Student: The target is the cell wall assembly/cell proliferation coordinating protein, a KNR4-like protein from Eubacteriales.

Target sequence: MDYKKNKYFKDLDFGNHLSITIEDLKKVEDAVGISFPQQYKEFMLFSNGAVGEVGDSYLTIWELEDVEEFYEDCCKDNLDNIVLFASDGAKMGYGFDKNKNEYIVSVPLDSLEIDYVGFCANTFHEFIEYLYNFNWDEE

Starting nanobody: QVQLVESGGGLVQVGGSLRLSCVVSGSSFYLAKVGWYRQAPGKRREMVADILGDNRITYAGSVKGRFTISRDNAKKTSYLQMNNVKPEDTGVYYCRLEKPREYWGQGTQVTVSS

Tutor: All the structures and effects on binding here are a model's predictions, and none has been measured.

Student: The first mutant is G53W in the nanobody's CDR2, numbering straight along the chain. What does the glycine touch, and what happens when it goes?

Tutor: The model cannot place the starting nanobody reliably, so G53 has no contacts we can trust. The mutant ranks lower, and its placement is uncertain too. Tryptophan adds a great deal of bulk and restricts the backbone more than glycine does, either of which might disturb the loop. The starting sequence remains the working design.

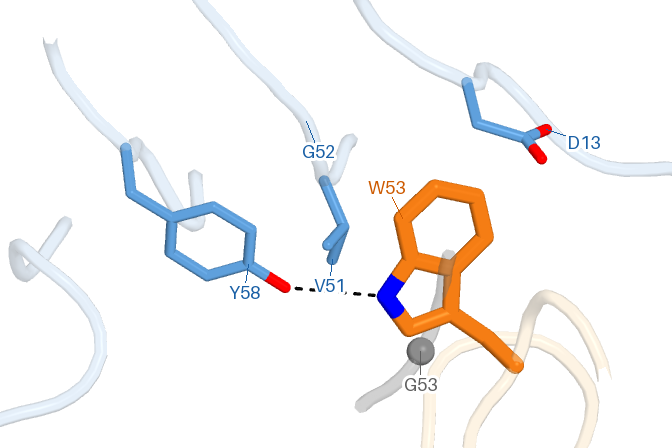
G53W near target D13, V51, G52 and Y58, with the old side chain in gray, the new one in orange and the target's residues in blue. Here and below, any dashes link polar atoms that lie close in one sampled model; the description keeps to bonds found in a majority of the models.

Student: What about reversing a charge in CDR3, with E98R?

Tutor: E98 has no known partner on the target. With arginine there, the nanobody is less likely to bind, by the model, and still has no settled position. Contacts cannot explain the loss, but simply adding positive charge here does not help.

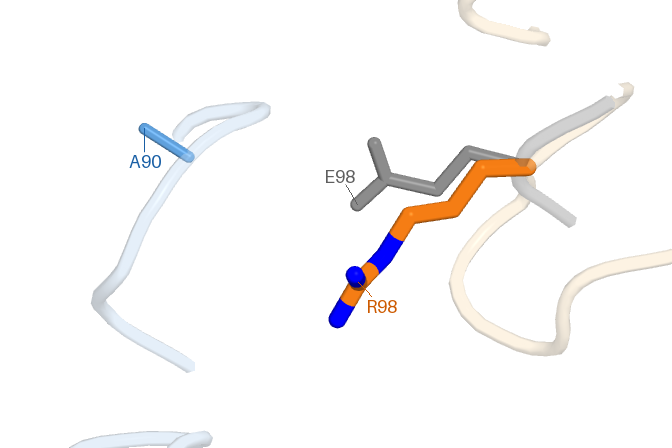
The E98R substitution, shown with target A90.

Student: Y30F, in CDR1, removes only a hydroxyl. Does that matter?

Tutor: The tyrosine's contacts are unknown, and predicted affinity is about the same without its hydroxyl. The phenylalanine cannot be located on the target with any confidence either. The hydroxyl seems to contribute little, so we keep the starting sequence.

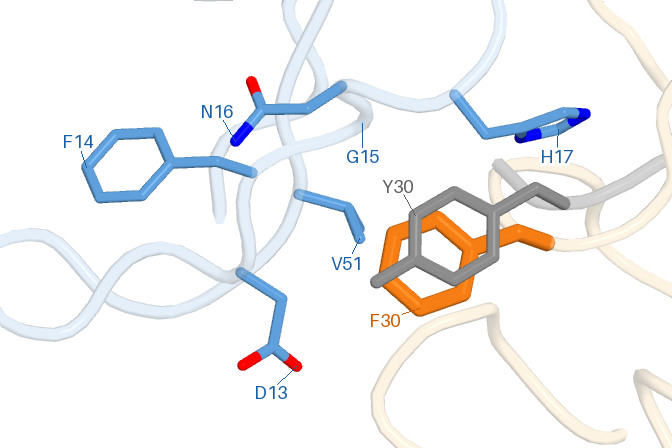
Y30F with target residues D13, F14, G15, N16, H17 and V51.

Student: Also in CDR1, how does S28W do?

Tutor: It replaces a small polar residue, whose partners are undetermined, with a large aromatic one. This mutant is inferior by the score. No dependable interface emerges, so I can only suggest that the ring is too large for this part of the loop.

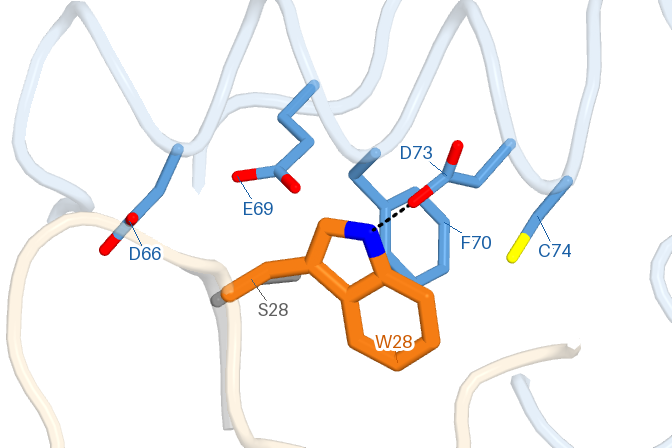
S28W with target D66, E69, F70, D73 and C74, the old binder laid onto the new pose.

Student: Suppose the binder's position 53 takes a modest side chain, as in G53T.

Tutor: Again we begin from a glycine with no established contacts. Threonine is predicted to weaken binding, and the docking remains unresolved. It is far smaller than tryptophan, but branches close to the backbone and limits the shapes the loop can take. That may be the cost.

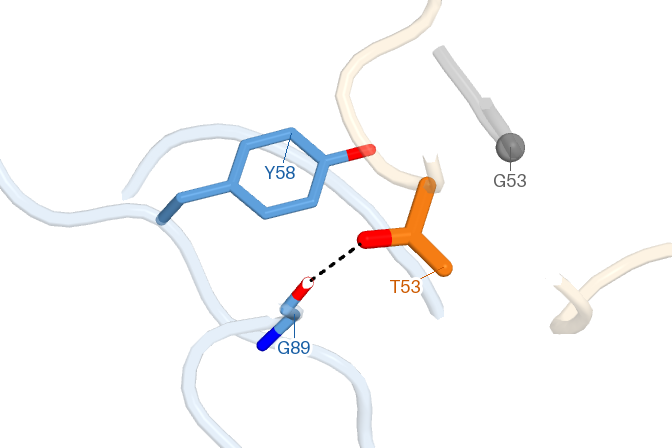
G53T with target Y58 and G89, the old binder superimposed on the new pose.

Student: And E98I, which swaps the charge for a hydrophobic side chain?

Tutor: The glutamate is still without an identifiable partner, and the mutant ranks about level with the working design. It gives no trustworthy contacts and is not carried forward. Since isoleucine is tolerated, the trouble with E98R probably comes from arginine itself more than from losing the acid.

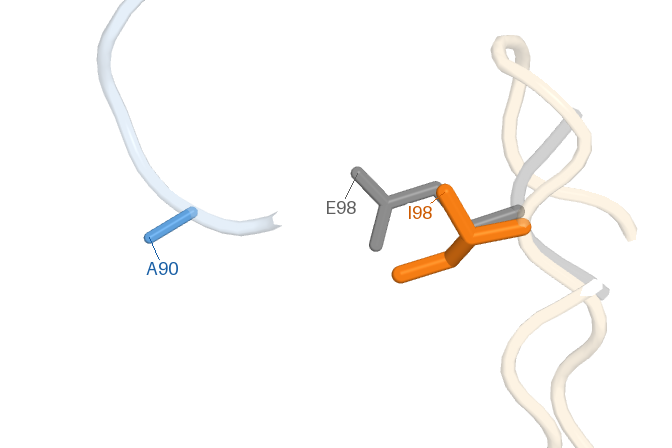
The E98I substitution, shown with target A90.

Student: Asparagine often stands in for glycine in turns. What does G53N do?

Tutor: With the glycine's surroundings as unclear as before, predicted affinity decreases. The model cannot settle this mutant on the target either. Large, branched and small polar replacements all fare worse, which suggests the loop needs glycine's flexibility or its lack of a side chain.

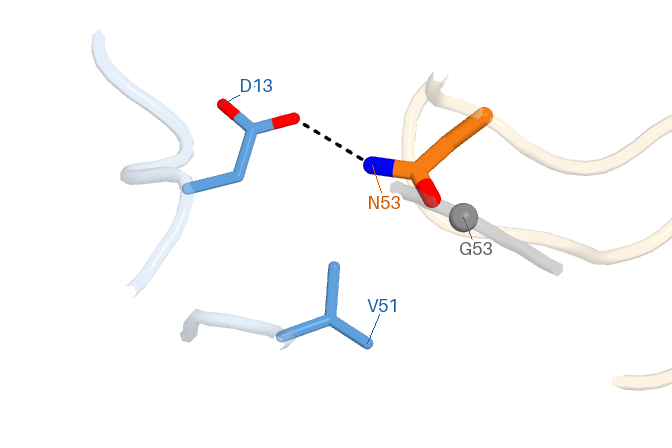
G53N with target D13 and V51.

Student: In CDR3, R101N trades a long, positive side chain for a short, neutral one. What follows?

Tutor: No contact can be assigned to R101 at this point, and the predicted effect on binding is negligible. The mutant's position is just as doubtful, so this says little about what arginine could do in a well-seated nanobody. R101 stays.

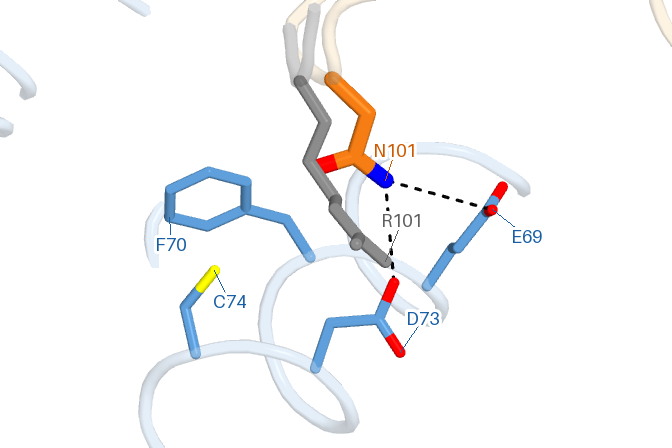
R101N with target E69, F70, D73 and C74.

Student: How about L31I in CDR1, keeping the size but moving the branch?

Tutor: We cannot yet say what L31 touches. By the model, the mutant is about as likely to bind as the working design, and no clearer interface appears. That is plausible for two such similar side chains, and we retain leucine.

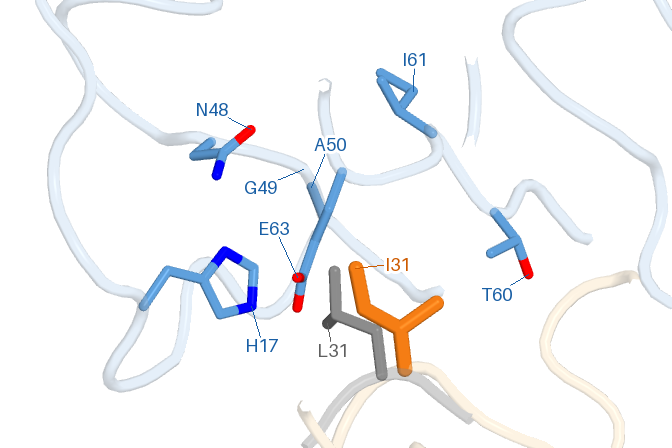
L31I with target H17, N48, G49, A50, T60, I61 and E63.

Student: What is the prediction for K99H, in CDR3?

Tutor: The lysine has no reliably modelled contacts. Histidine ranks lower and leaves the placement uncertain. It is shorter and mostly uncharged at neutral pH, so it may be less suited to a target this rich in acidic residues, though no contact confirms that. The starting sequence is still the working design.

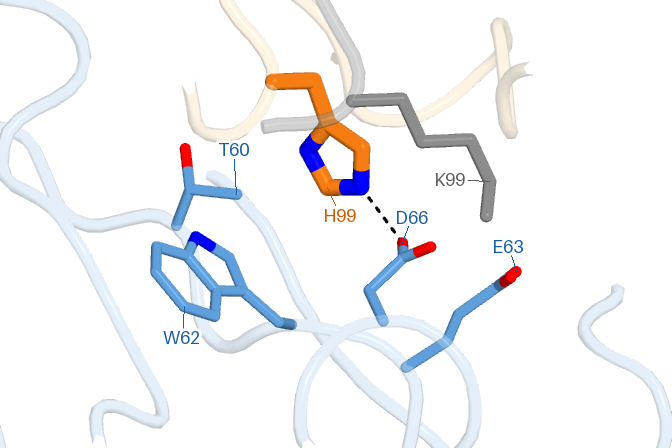
K99H with target T60, W62, E63 and D66.

Student: Y30W puts a larger ring system into CDR1. How does it compare?

Tutor: The tyrosine it replaces has no defined place on the target. Predicted affinity increases greatly, and the model now gives a credible complex. The binder's W30 lies against target F14, G15, G49, A50 and V51, and forms a hydrogen bond with target E63.

Glycines and alanine leave backbone exposed for a flat ring to rest on, while phenylalanine and valine offer hydrophobic surface. Tryptophan probably covers this patch better than tyrosine or phenylalanine, and its ring NH can donate a hydrogen bond. Y30W becomes the working design.

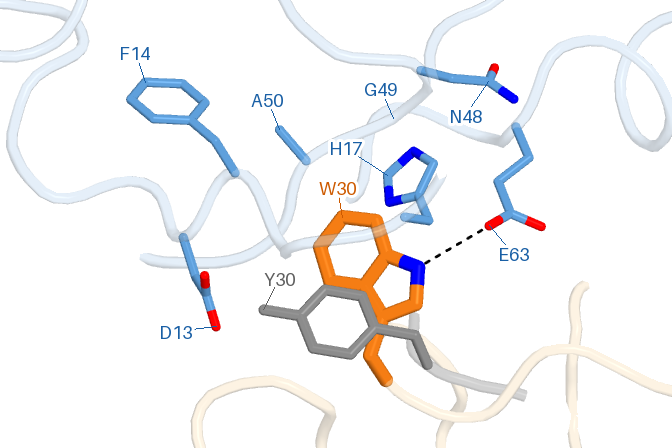
Y30W with target D13, F14, H17, N48, G49, A50 and E63.

Student: With W30 in place, what does L31F do next door?

Tutor: In the working design, L31 sits against target V51, T60 and E63. Phenylalanine is predicted to weaken binding sharply. It still touches T60 and E63 but no longer V51. Elsewhere, the backbone of binder G53 loses its hydrogen bond to target Y58, and binder K99 loses its salt bridge with target E63.

The rigid ring probably fits poorly and shifts the neighbouring loops. Isoleucine was tolerated, although in a design with uncertain placement, so an aliphatic side chain of leucine's size seems to suit this spot. We keep L31.

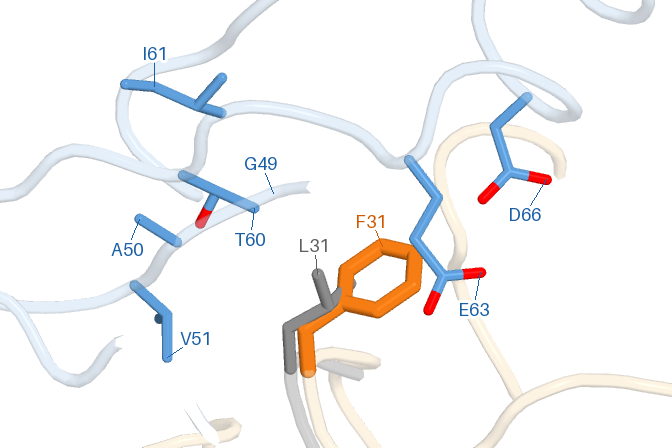
L31F with target G49, A50, V51, T60, I61, E63 and D66.

Student: What about S28H in that same working design?

Tutor: Here the binder's S28 makes a hydrogen bond to target E63. The mutant is far inferior by the score, and the model can no longer dock it with confidence. Histidine can form hydrogen bonds, but probably cannot do so from where the small serine hydroxyl sits. Tryptophan also did worse here, consistent with little room for a ring. Serine stays.

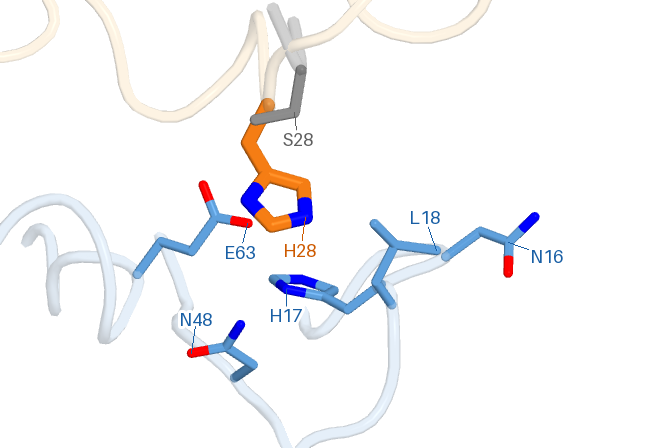
S28H with target N16, H17, L18, N48 and E63.

Student: R56M, in CDR2, replaces a charged side chain with a nonpolar one. What is arginine doing, and how does the mutant fare?

Tutor: R56 forms a salt bridge with target E53 and rests against target Y58. The mutant is more likely to bind, by the model. M56 gives up the salt bridge, keeps the contact with Y58 and adds one with target G89.

The rest of the loop adjusts. Binder L52 gains contacts with target V51 and G89, plus a backbone hydrogen bond to Y58, while binder G53 loses its own backbone bond to Y58. Binder D54 leaves target G52 and is no longer close to the like charge of target E53.

An exposed salt bridge can be worth little, because water competes for both partners. Closer nonpolar packing and relief of that repulsion probably outweigh it, though we cannot separate their shares. R56M joins Y30W in the working design.

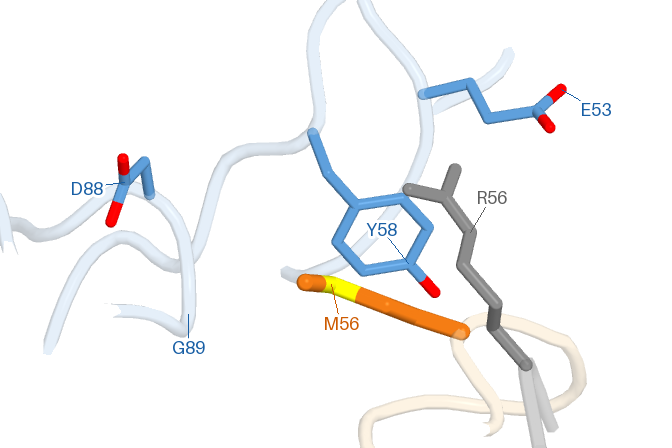
R56M with target E53, Y58, D88 and G89.

Student: And a charge reversal in that loop, D54R?

Tutor: The binder's D54 now lies near target D13, so two negative charges face each other. With arginine, predicted affinity increases. R54 rests against D13 and forms a salt bridge with it, which likely helps by turning repulsion into attraction. Unlike E98R, this reversal has an identifiable acidic partner. D54R is carried forward.

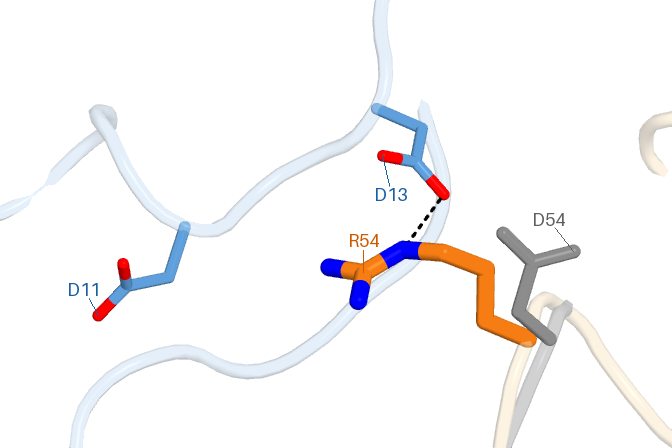
D54R with target D11 and D13.

Student: Which design is best overall?

Tutor: The one combining Y30W, R56M and D54R. It ranks far higher than the start, and the model is confident of its interface.

Its sequence is: QVQLVESGGGLVQVGGSLRLSCVVSGSSFWLAKVGWYRQAPGKRREMVADILGRNMITYAGSVKGRFTISRDNAKKTSYLQMNNVKPEDTGVYYCRLEKPREYWGQGTQVTVSS

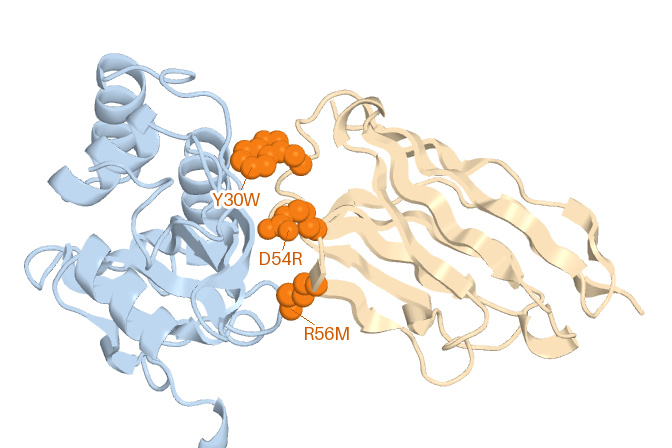
The whole final complex, with the target in pale blue, the binder in pale orange and the side chains that differ from the start as orange spheres.

Student: So what does this target want from a binder?

Tutor: The predictions favor a nonpolar centre with well-matched polar groups around it. In CDR1, they favor tryptophan at 30, covering target D13, F14, G15 and G49 to V51. Its hydrogen bond to E63 is absent from the final model, so packing seems its more lasting contribution. Beside it belong a leucine-sized aliphatic residue at 31 and a small hydrogen-bonding serine at 28, both reaching target E63.

In CDR2, they favor methionine at 56, which joins binder L52 against target Y58 and G89, with glycine at 53 and arginine at 54 facing target D13. Binder N55 hydrogen-bonds to target E53 and Y58, and K33 of CDR1 to the backbone of target G89.

In CDR3, binder K99 pairs with target E63 and D66, R101 pairs with target D73, and P100 lies against target W62, D66 and F70. Support for these is less direct: K99 and R101 were varied only while the placement was uncertain, and K33, L52, N55 and P100 were never varied.

The predictions argue against aromatic rings at binder positions 28 and 31, replacing glycine at 53, an acid at 54, arginine at 98 and histidine at 99. Positive charge is favored where it meets a particular acid, but even a salt bridge can be worth trading for better packing.